# Mutating a nanobody against a dinitrogenase iron-molybdenum cofactor biosynthesis protein

The surface at issue was a stretch of helix, a little of one strand and several neighbouring loops on a dinitrogenase iron-molybdenum cofactor biosynthesis protein. The binder was a 120-residue nanobody, with the three variable loops known as CDR1, CDR2 and CDR3. All structures and binding outcomes here came from computation, and none was measured.

Target sequence: MKIGISSTGKDLTATVDQRFGRCPYFLMVDTDTMHTTAVANRQAQAGGGAGIQAAQELANAGVHAVISGNVGPNAFRTLQAAGIEIITGVSGTAAEAVEQYQKGRLSSSQKPSVDSHHGARTEER

Starting nanobody: QVQLQESGGGLVQAGGSLRLSCAASGSVYRIFLMGWYRQAPGKQRELVAHSTSLGITNYADSVKGRFTISRDNAKNTVYLQMNSLKPEDTAVYYCNAIALLSRSDAGEYWGQGTQVTVSS

Predicted starting complex, target first:
Amino acid sequence: MKIGISSTGKDLTATVDQRFGRCPYFLMVDTDTMHTTAVANRQAQAGGGAGIQAAQELANAGVHAVISGNVGPNAFRTLQAAGIEIITGVSGTAAEAVEQYQKGRLSSSQKPSVDSHHGARTEER
Amino acid sequence: QVQLQESGGGLVQAGGSLRLSCAASGSVYRIFLMGWYRQAPGKQRELVAHSTSLGITNYADSVKGRFTISRDNAKNTVYLQMNSLKPEDTAVYYCNAIALLSRSDAGEYWGQGTQVTVSS
């Protein structure tokens, strides 16, 4: 099974990036072999729509699940429409995230990461 | 820091067997991934086999069916059983690990290598 992890770096020693659409890399991990490739996120520097376009690229790559810190509403809807399992609120190293996923200790998120307690008018993405 | 110590290399005739061991020591929270790479003269280093702490393994196509990786998680040790050795398996074998130093800190570590030479 292939999963995508928003990552601050190019390998599993990096940390899970807290921003799905703005992370510098996605780590594509085959959980049956642990073969891992890093894909630079071309959307990281985009003005708008970064999350939607990143979600579409992961869907096109055949990802079954996404692990990230936060996933905004538009990216969430795009991933959900593609049938991709969405796991948010994850921190620490990508290696730890993969292991927790394989142990069944991470559960799908049912709603976007937009925090109702944070200044919502300052978030446009 | 994590240190990796290989052992078990040597000279063996084609068709023979060797068992490599690699023990990790130092301050480590947990070792996520351990495995073996090899480098023959004039060639790039290549993955031979690796194993996670949960027993997920991967092998290079050239060694499938002949080599078996195993781990002793309690001892932070990985083994490579190499059977039906061929001259093409001649290389320096390096132990490799991705070790978690904490939940948010990990590193990649390499051993110094052990020579395996398979004579015809």

Residues were numbered sequentially along each chain, without an antibody numbering scheme. Each mutant was made from the baseline, meaning the best design so far, and compared with it. The first baseline was the starting nanobody, which could not be placed reliably on the target.

## Phenylalanine 32 to aspartate

Mutating phenylalanine 32 to aspartate in CDR1 gave a mutant predicted to underperform the baseline. Neither version settled into a trustworthy pose, so contacts could not explain the difference. Chemically, the mutation exchanged a large nonpolar ring for a short charged group that is costly to bury. Phe32 stayed.

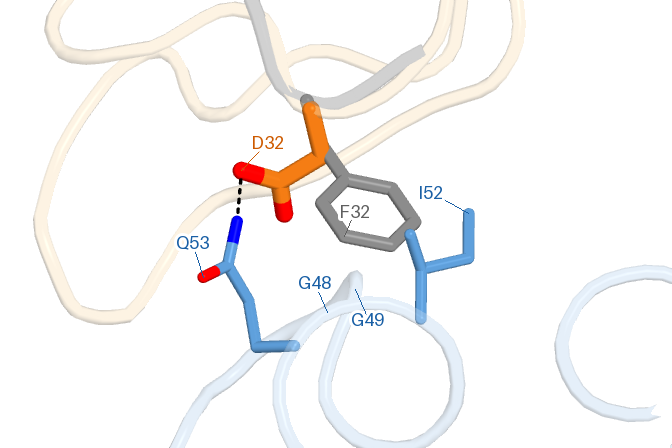
Phenylalanine 32 to aspartate, with the old binder laid onto the new pose, showing the old side chain in gray, the new one in orange and target Gly48, Gly49, Ile52 and Gln53 in blue. Throughout, dashed lines are the polar contacts of just the one model drawn; the text counts only contacts that most of the models share.

## Glutamate 108 to glutamine

Changing glutamate 108 to glutamine in CDR3 was predicted to be far better than the baseline. The nanobody now took up a credible pose, although Gln108 itself only grazed target Thr13. So slight a contact did not account for the gain. Glutamine keeps roughly the shape of glutamate without its charge, and one possibility was that this eased the approach to a surface bearing the acidic Glu96 and Glu99. This mutant became the baseline.

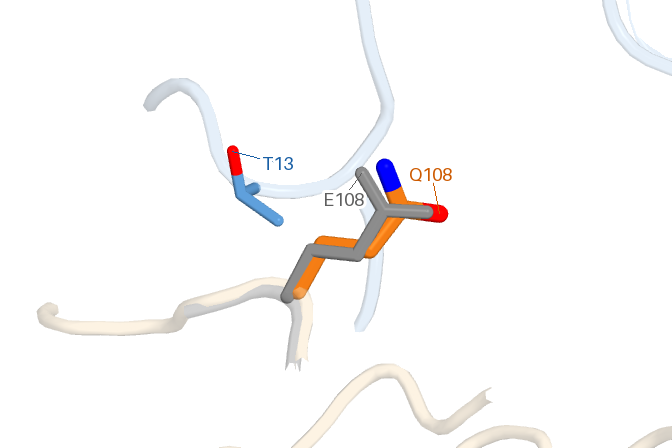
Glutamate 108 to glutamine, shown with target Thr13.

## Serine 104 to threonine and glycine 107 to asparagine

Introducing serine 104 to threonine and glycine 107 to asparagine, both in CDR3, was expected to leave binding about the same. Thr104 brushed target Thr15, Gly92 and Thr93, as the serine had, and Asn107 remained as marginal to target Thr13 as the glycine. Elsewhere, binder Leu54 lost its packing against target Gln102. Neither of these modest enlargements made a firm new contact, and the baseline was kept.

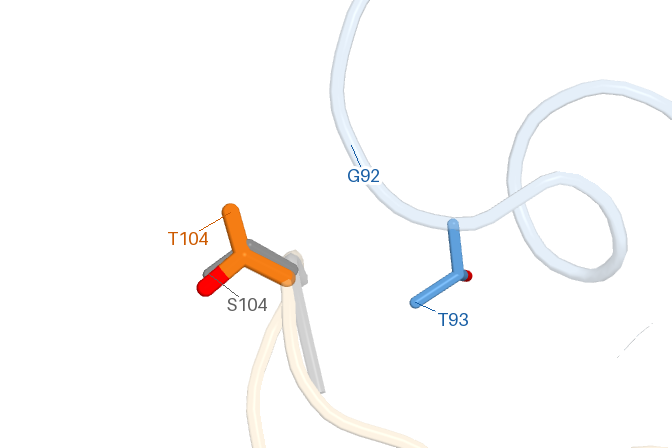
Serine 104 to threonine, shown with target Gly92 and Thr93.

## Alanine 106 to threonine

For alanine 106 to threonine in CDR3, the model expected binding to fall sharply. Ala106 had rested its methyl group against target Thr13 and Thr93, which lie in separate loops. With threonine there, the nanobody no longer had a dependable pose. The site may have been unable to accept the added hydroxyl, the added bulk or both. Ala106 was retained.

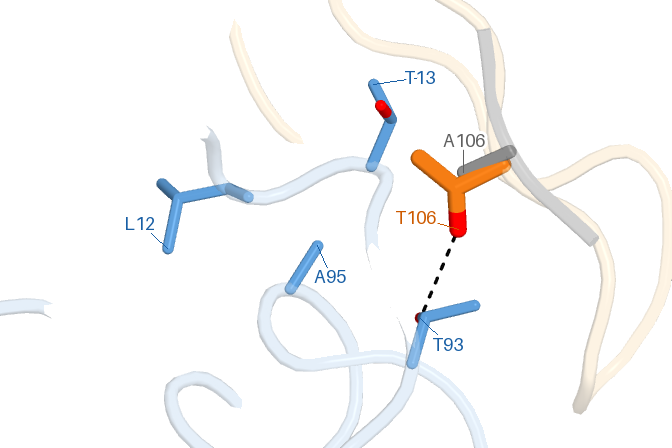
Alanine 106 to threonine, shown with target Leu12, Thr13, Thr93 and Ala95.

## Leucine 54 to histidine

After the mutation of leucine 54 to histidine in CDR2, the nanobody was predicted to hold the target more loosely than the baseline did. Leu54 had packed against Gln102 and Lys103 on the target helix, whereas His54 made a hydrogen bond to Gln102 instead. Binder Phe32 also lost its packing on target Leu12, and binder Ser53 lost its hydrogen bond to target Glu99.

Glutamine and lysine have polar tips, but their carbon stems can support a nonpolar neighbour. An exposed hydrogen bond, which must compete with water, was apparently a poor exchange for that packing. Leu54 stayed.

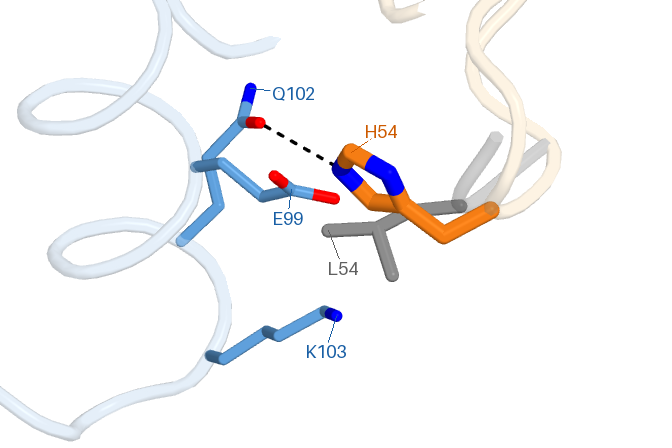
Leucine 54 to histidine, shown with target Glu99, Gln102 and Lys103.

## Arginine 103 to histidine and serine 104 to tryptophan

The CDR3 mutant combining arginine 103 to histidine with serine 104 to tryptophan was predicted to outperform the baseline. Arg103 had hydrogen-bonded to target Ser91 and shared a backbone-to-backbone hydrogen bond with target Thr93. His103 preserved both, added a hydrogen bond to target Glu96 and packed against Gly92. Next door, Trp104 lay against target Ser91 and Gly92, where the serine had made only glancing contact with the loop.

Because glycine leaves the backbone exposed, a flat ring can lie close against it, which may have suited both new residues. The mutations were made together, so neither could be credited alone. Both entered the baseline.

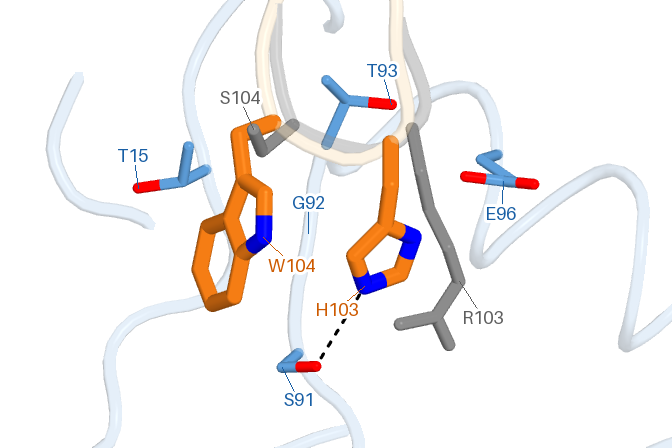
Arginine 103 to histidine and serine 104 to tryptophan, shown with target Thr15, Ser91, Gly92, Thr93 and Glu96.

## Leucine 54 to arginine

Replacing leucine 54 with arginine in CDR2 was computed to be worse than the baseline. Arg54 still packed on target Lys103 but gave up Gln102. It also brought a positive charge near the lysine without forming a salt bridge to nearby target Glu99. Taken with the histidine result, this suggested that the position preferred a nonpolar side chain. The mutation was discarded.

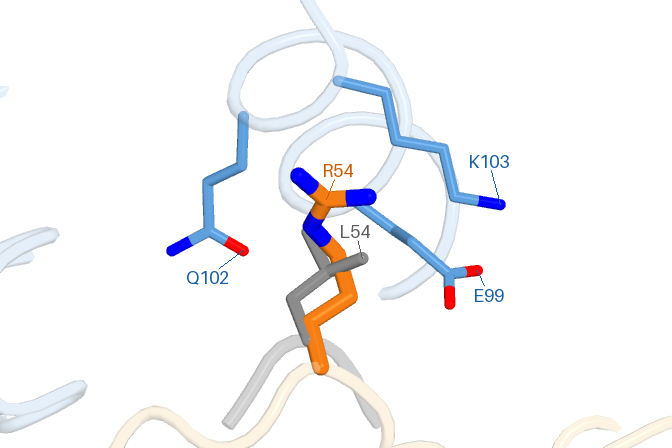
Leucine 54 to arginine, shown with target Glu99, Gln102 and Lys103.

## Isoleucine 56 to valine

Shortening isoleucine 56 to valine in CDR2 was predicted to leave binding essentially intact. Ile56 had packed against target Asp32, Thr33 and Gln102, and the valine, smaller by one carbon, reached only Asp32 and Thr33. Binder Phe32 also slipped off target Leu12. These particular contacts seemed dispensable, but the mutant offered no advantage and Ile56 remained.

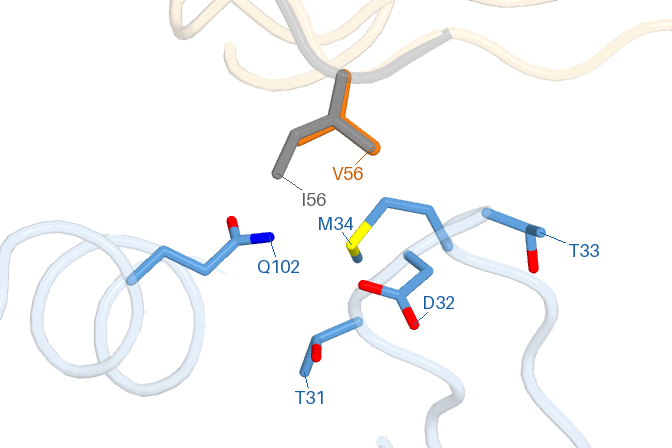
Isoleucine 56 to valine, shown with target Thr31, Asp32, Thr33, Met34 and Gln102.

## Leucine 54 to phenylalanine

For leucine 54 to phenylalanine in CDR2, the model expected binding to rise. Phe54 kept the leucine's packing on target Gln102 and Lys103 and extended it to Glu99 on the helix and Met34 on the strand. Binder Ile56 came to rest against Met34 as well.

The broader ring probably helped by spanning helix and strand while remaining nonpolar, and methionine is a good partner for aromatic rings. Size alone was an unlikely explanation, since the long arginine had fared poorly. Phe54 was carried forward.

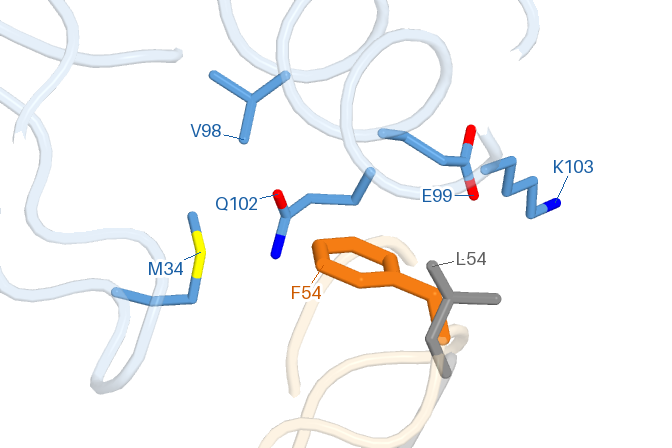
Leucine 54 to phenylalanine, shown with target Met34, Val98, Glu99, Gln102 and Lys103.

## Phenylalanine 54 to leucine and isoleucine 56 to asparagine

With phenylalanine 54 to leucine and isoleucine 56 to asparagine together in CDR2, the predicted grip on the target was looser than the baseline's. Leu54 touched Gln102 and Lys103 but no longer reached Met34 or Glu99. Asn56 gave up the isoleucine's packing on target Thr33 and Met34 and merely skimmed Thr31, Asp32 and Gln102. Undoing the previous gain at position 54 could have been enough to cause the decline, so the asparagine's share was unknown. Neither mutation was kept.

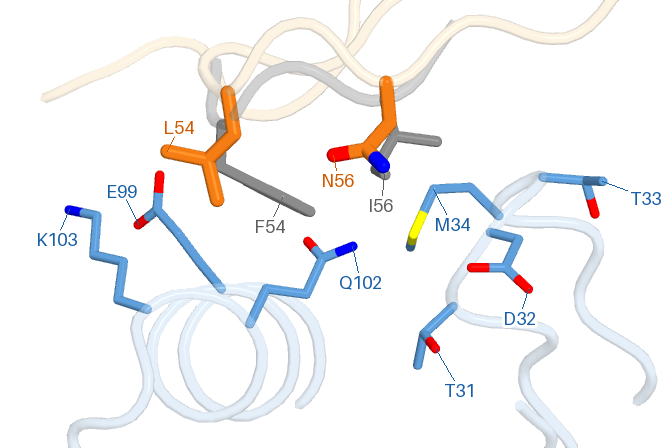
Phenylalanine 54 to leucine and isoleucine 56 to asparagine, shown with target Thr31, Asp32, Thr33, Met34, Glu99, Gln102 and Lys103.

## Isoleucine 98 to tyrosine

The CDR3 mutant isoleucine 98 to tyrosine was predicted to underperform the baseline. Ile98 had made only light contact with target Thr13 and Ala95, while Tyr98 packed against Leu12 and Thr13. However, binder Phe54 lost its contact with target Met34. The larger ring may have nudged the nanobody out of its fit, gaining local packing at the expense of another part of the interface. Ile98 stayed.

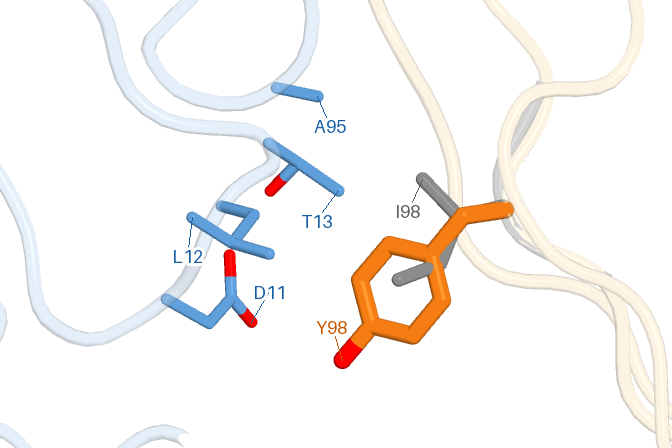
Isoleucine 98 to tyrosine, shown with target Asp11, Leu12, Thr13 and Ala95.

## Isoleucine 56 to aspartate and alanine 106 to arginine

Pairing isoleucine 56 to aspartate in CDR2 with alanine 106 to arginine in CDR3 was computed to be far worse than the baseline. Ile56 had packed on target Thr33 and Met34, and Ala106 on target Thr13 and Thr93, but the mutant could not be placed with any certainty. Both mutations put a charge where a nonpolar group had been. The earlier threonine result made Arg106 a likely culprit, though the effects were not separated. The baseline stood.

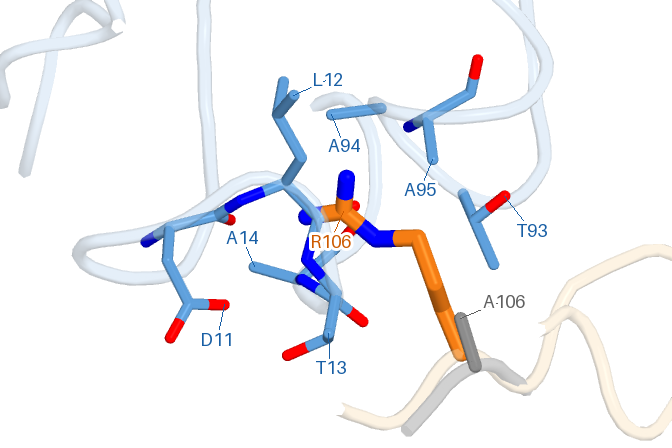
Alanine 106 to arginine, with the mutant laid onto the earlier design's pose, shown with target Asp11, Leu12, Thr13, Ala14, Thr93, Ala94 and Ala95.

## Phenylalanine 32 to tyrosine

Introducing phenylalanine 32 to tyrosine in CDR1 was expected to lower binding. Phe32 had sat in a largely nonpolar patch formed by target Leu12, Met34, Ala95, Val98 and Glu99. Tyr32 kept the other contacts but lost Met34. Its hydroxyl was probably unwelcome in those surroundings, a reading consistent with the earlier aspartate result, although that mutant had no reliable pose. Phe32 was retained.

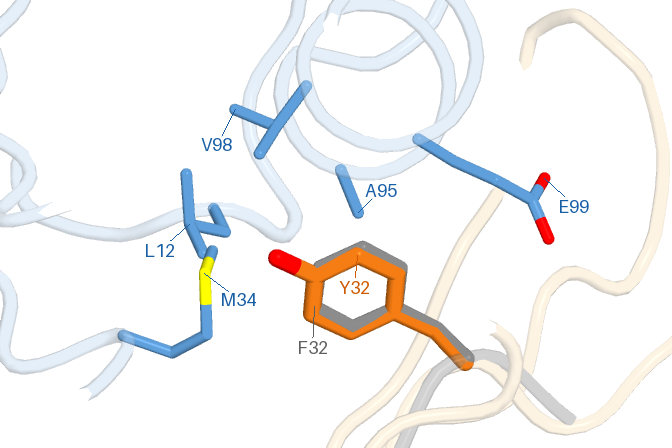
Phenylalanine 32 to tyrosine, shown with target Leu12, Met34, Ala95, Val98 and Glu99.

## Isoleucine 56 to serine

For isoleucine 56 to serine in CDR2, the model expected binding to hold roughly steady. Ser56 made no lasting contact with the target, giving up the packing on Thr33 and Met34, and binder Thr52 also left Met34. Meanwhile, binder Leu33 gained contact with Met34, and Phe54 reached target Val98. These neighbours may have made up the loss. As with valine, the position appeared tolerant, and the baseline was unchanged.

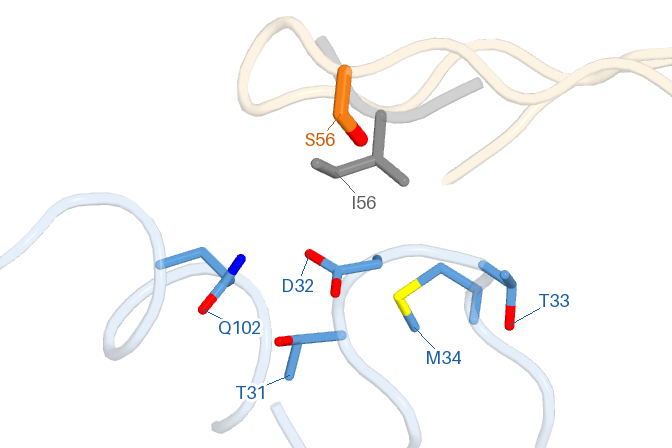
Isoleucine 56 to serine, shown with target Thr31, Asp32, Thr33, Met34 and Gln102.

## Alanine 106 to serine

After alanine 106 to serine in CDR3, the nanobody was predicted to hold the target far more loosely than the baseline did. Ser106 kept the alanine's packing on target Thr13 and Thr93 and even added a hydrogen bond to Thr93. Yet the pose shifted, with binder Phe54 leaving target Met34 and Trp104 leaving target Ser91.

Serine is only slightly larger than alanine, so bulk seemed an incomplete explanation for this position. Every replacement tried had also added a polar group, suggesting a snug site suited to a plain methyl. Ala106 stayed.

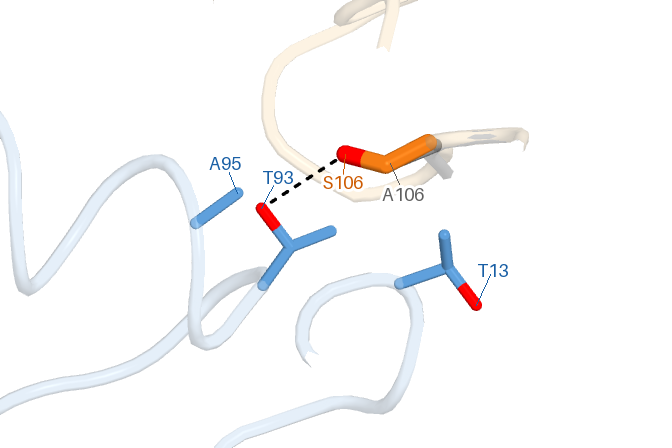
Alanine 106 to serine, shown with target Thr13, Thr93 and Ala95.

## The best design and what the target favored

The best design combined glutamate 108 to glutamine, arginine 103 to histidine, serine 104 to tryptophan and leucine 54 to phenylalanine. It was predicted to bind far better than the starting nanobody, with a confidently modelled interface.

Final nanobody: QVQLQESGGGLVQAGGSLRLSCAASGSVYRIFLMGWYRQAPGKQRELVAHSTSFGITNYADSVKGRFTISRDNAKNTVYLQMNSLKPEDTAVYYCNAIALLSHWDAGQYWGQGTQVTVSS

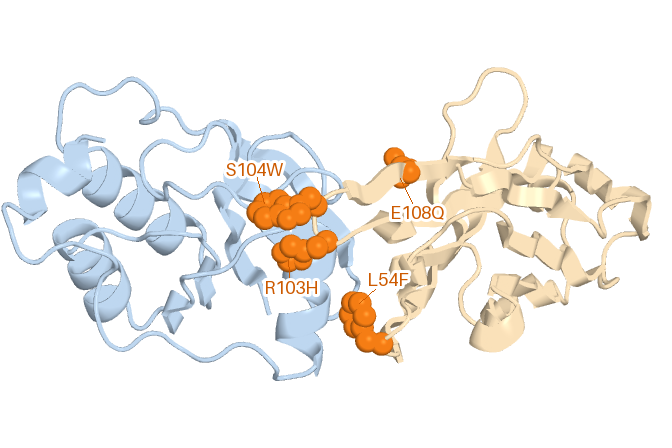
The whole final complex, with the target in pale blue, the binder in pale orange and the side chains that differ from the start as orange spheres.

The predictions favored phenylalanine at binder positions 32 and 54, the first in the patch around target Leu12, Ala95 and Val98, the second against the helix near Gln102 and Lys103, and both touching Met34. In CDR3 they favored alanine at 106 against target Thr13 and Thr93, the pairing of His103 and Trp104 along the Ser91 to Thr93 loop, and neutral glutamine over glutamate at 108.

Polar contacts accompanied this packing. Binder Arg30 formed salt bridges with target Glu96 and Glu99, Ser53 hydrogen-bonded to Glu99, and His50 to the backbone of Thr33, though none of these binder positions was mutated. Position 56 tolerated valine or serine.

The predictions argued against polar or charged replacements at 32 and 54, against tyrosine at 98, and most strongly against even a small hydroxyl-bearing side chain at 106. They did not reward a new hydrogen bond or local contact that came at the cost of the fit elsewhere.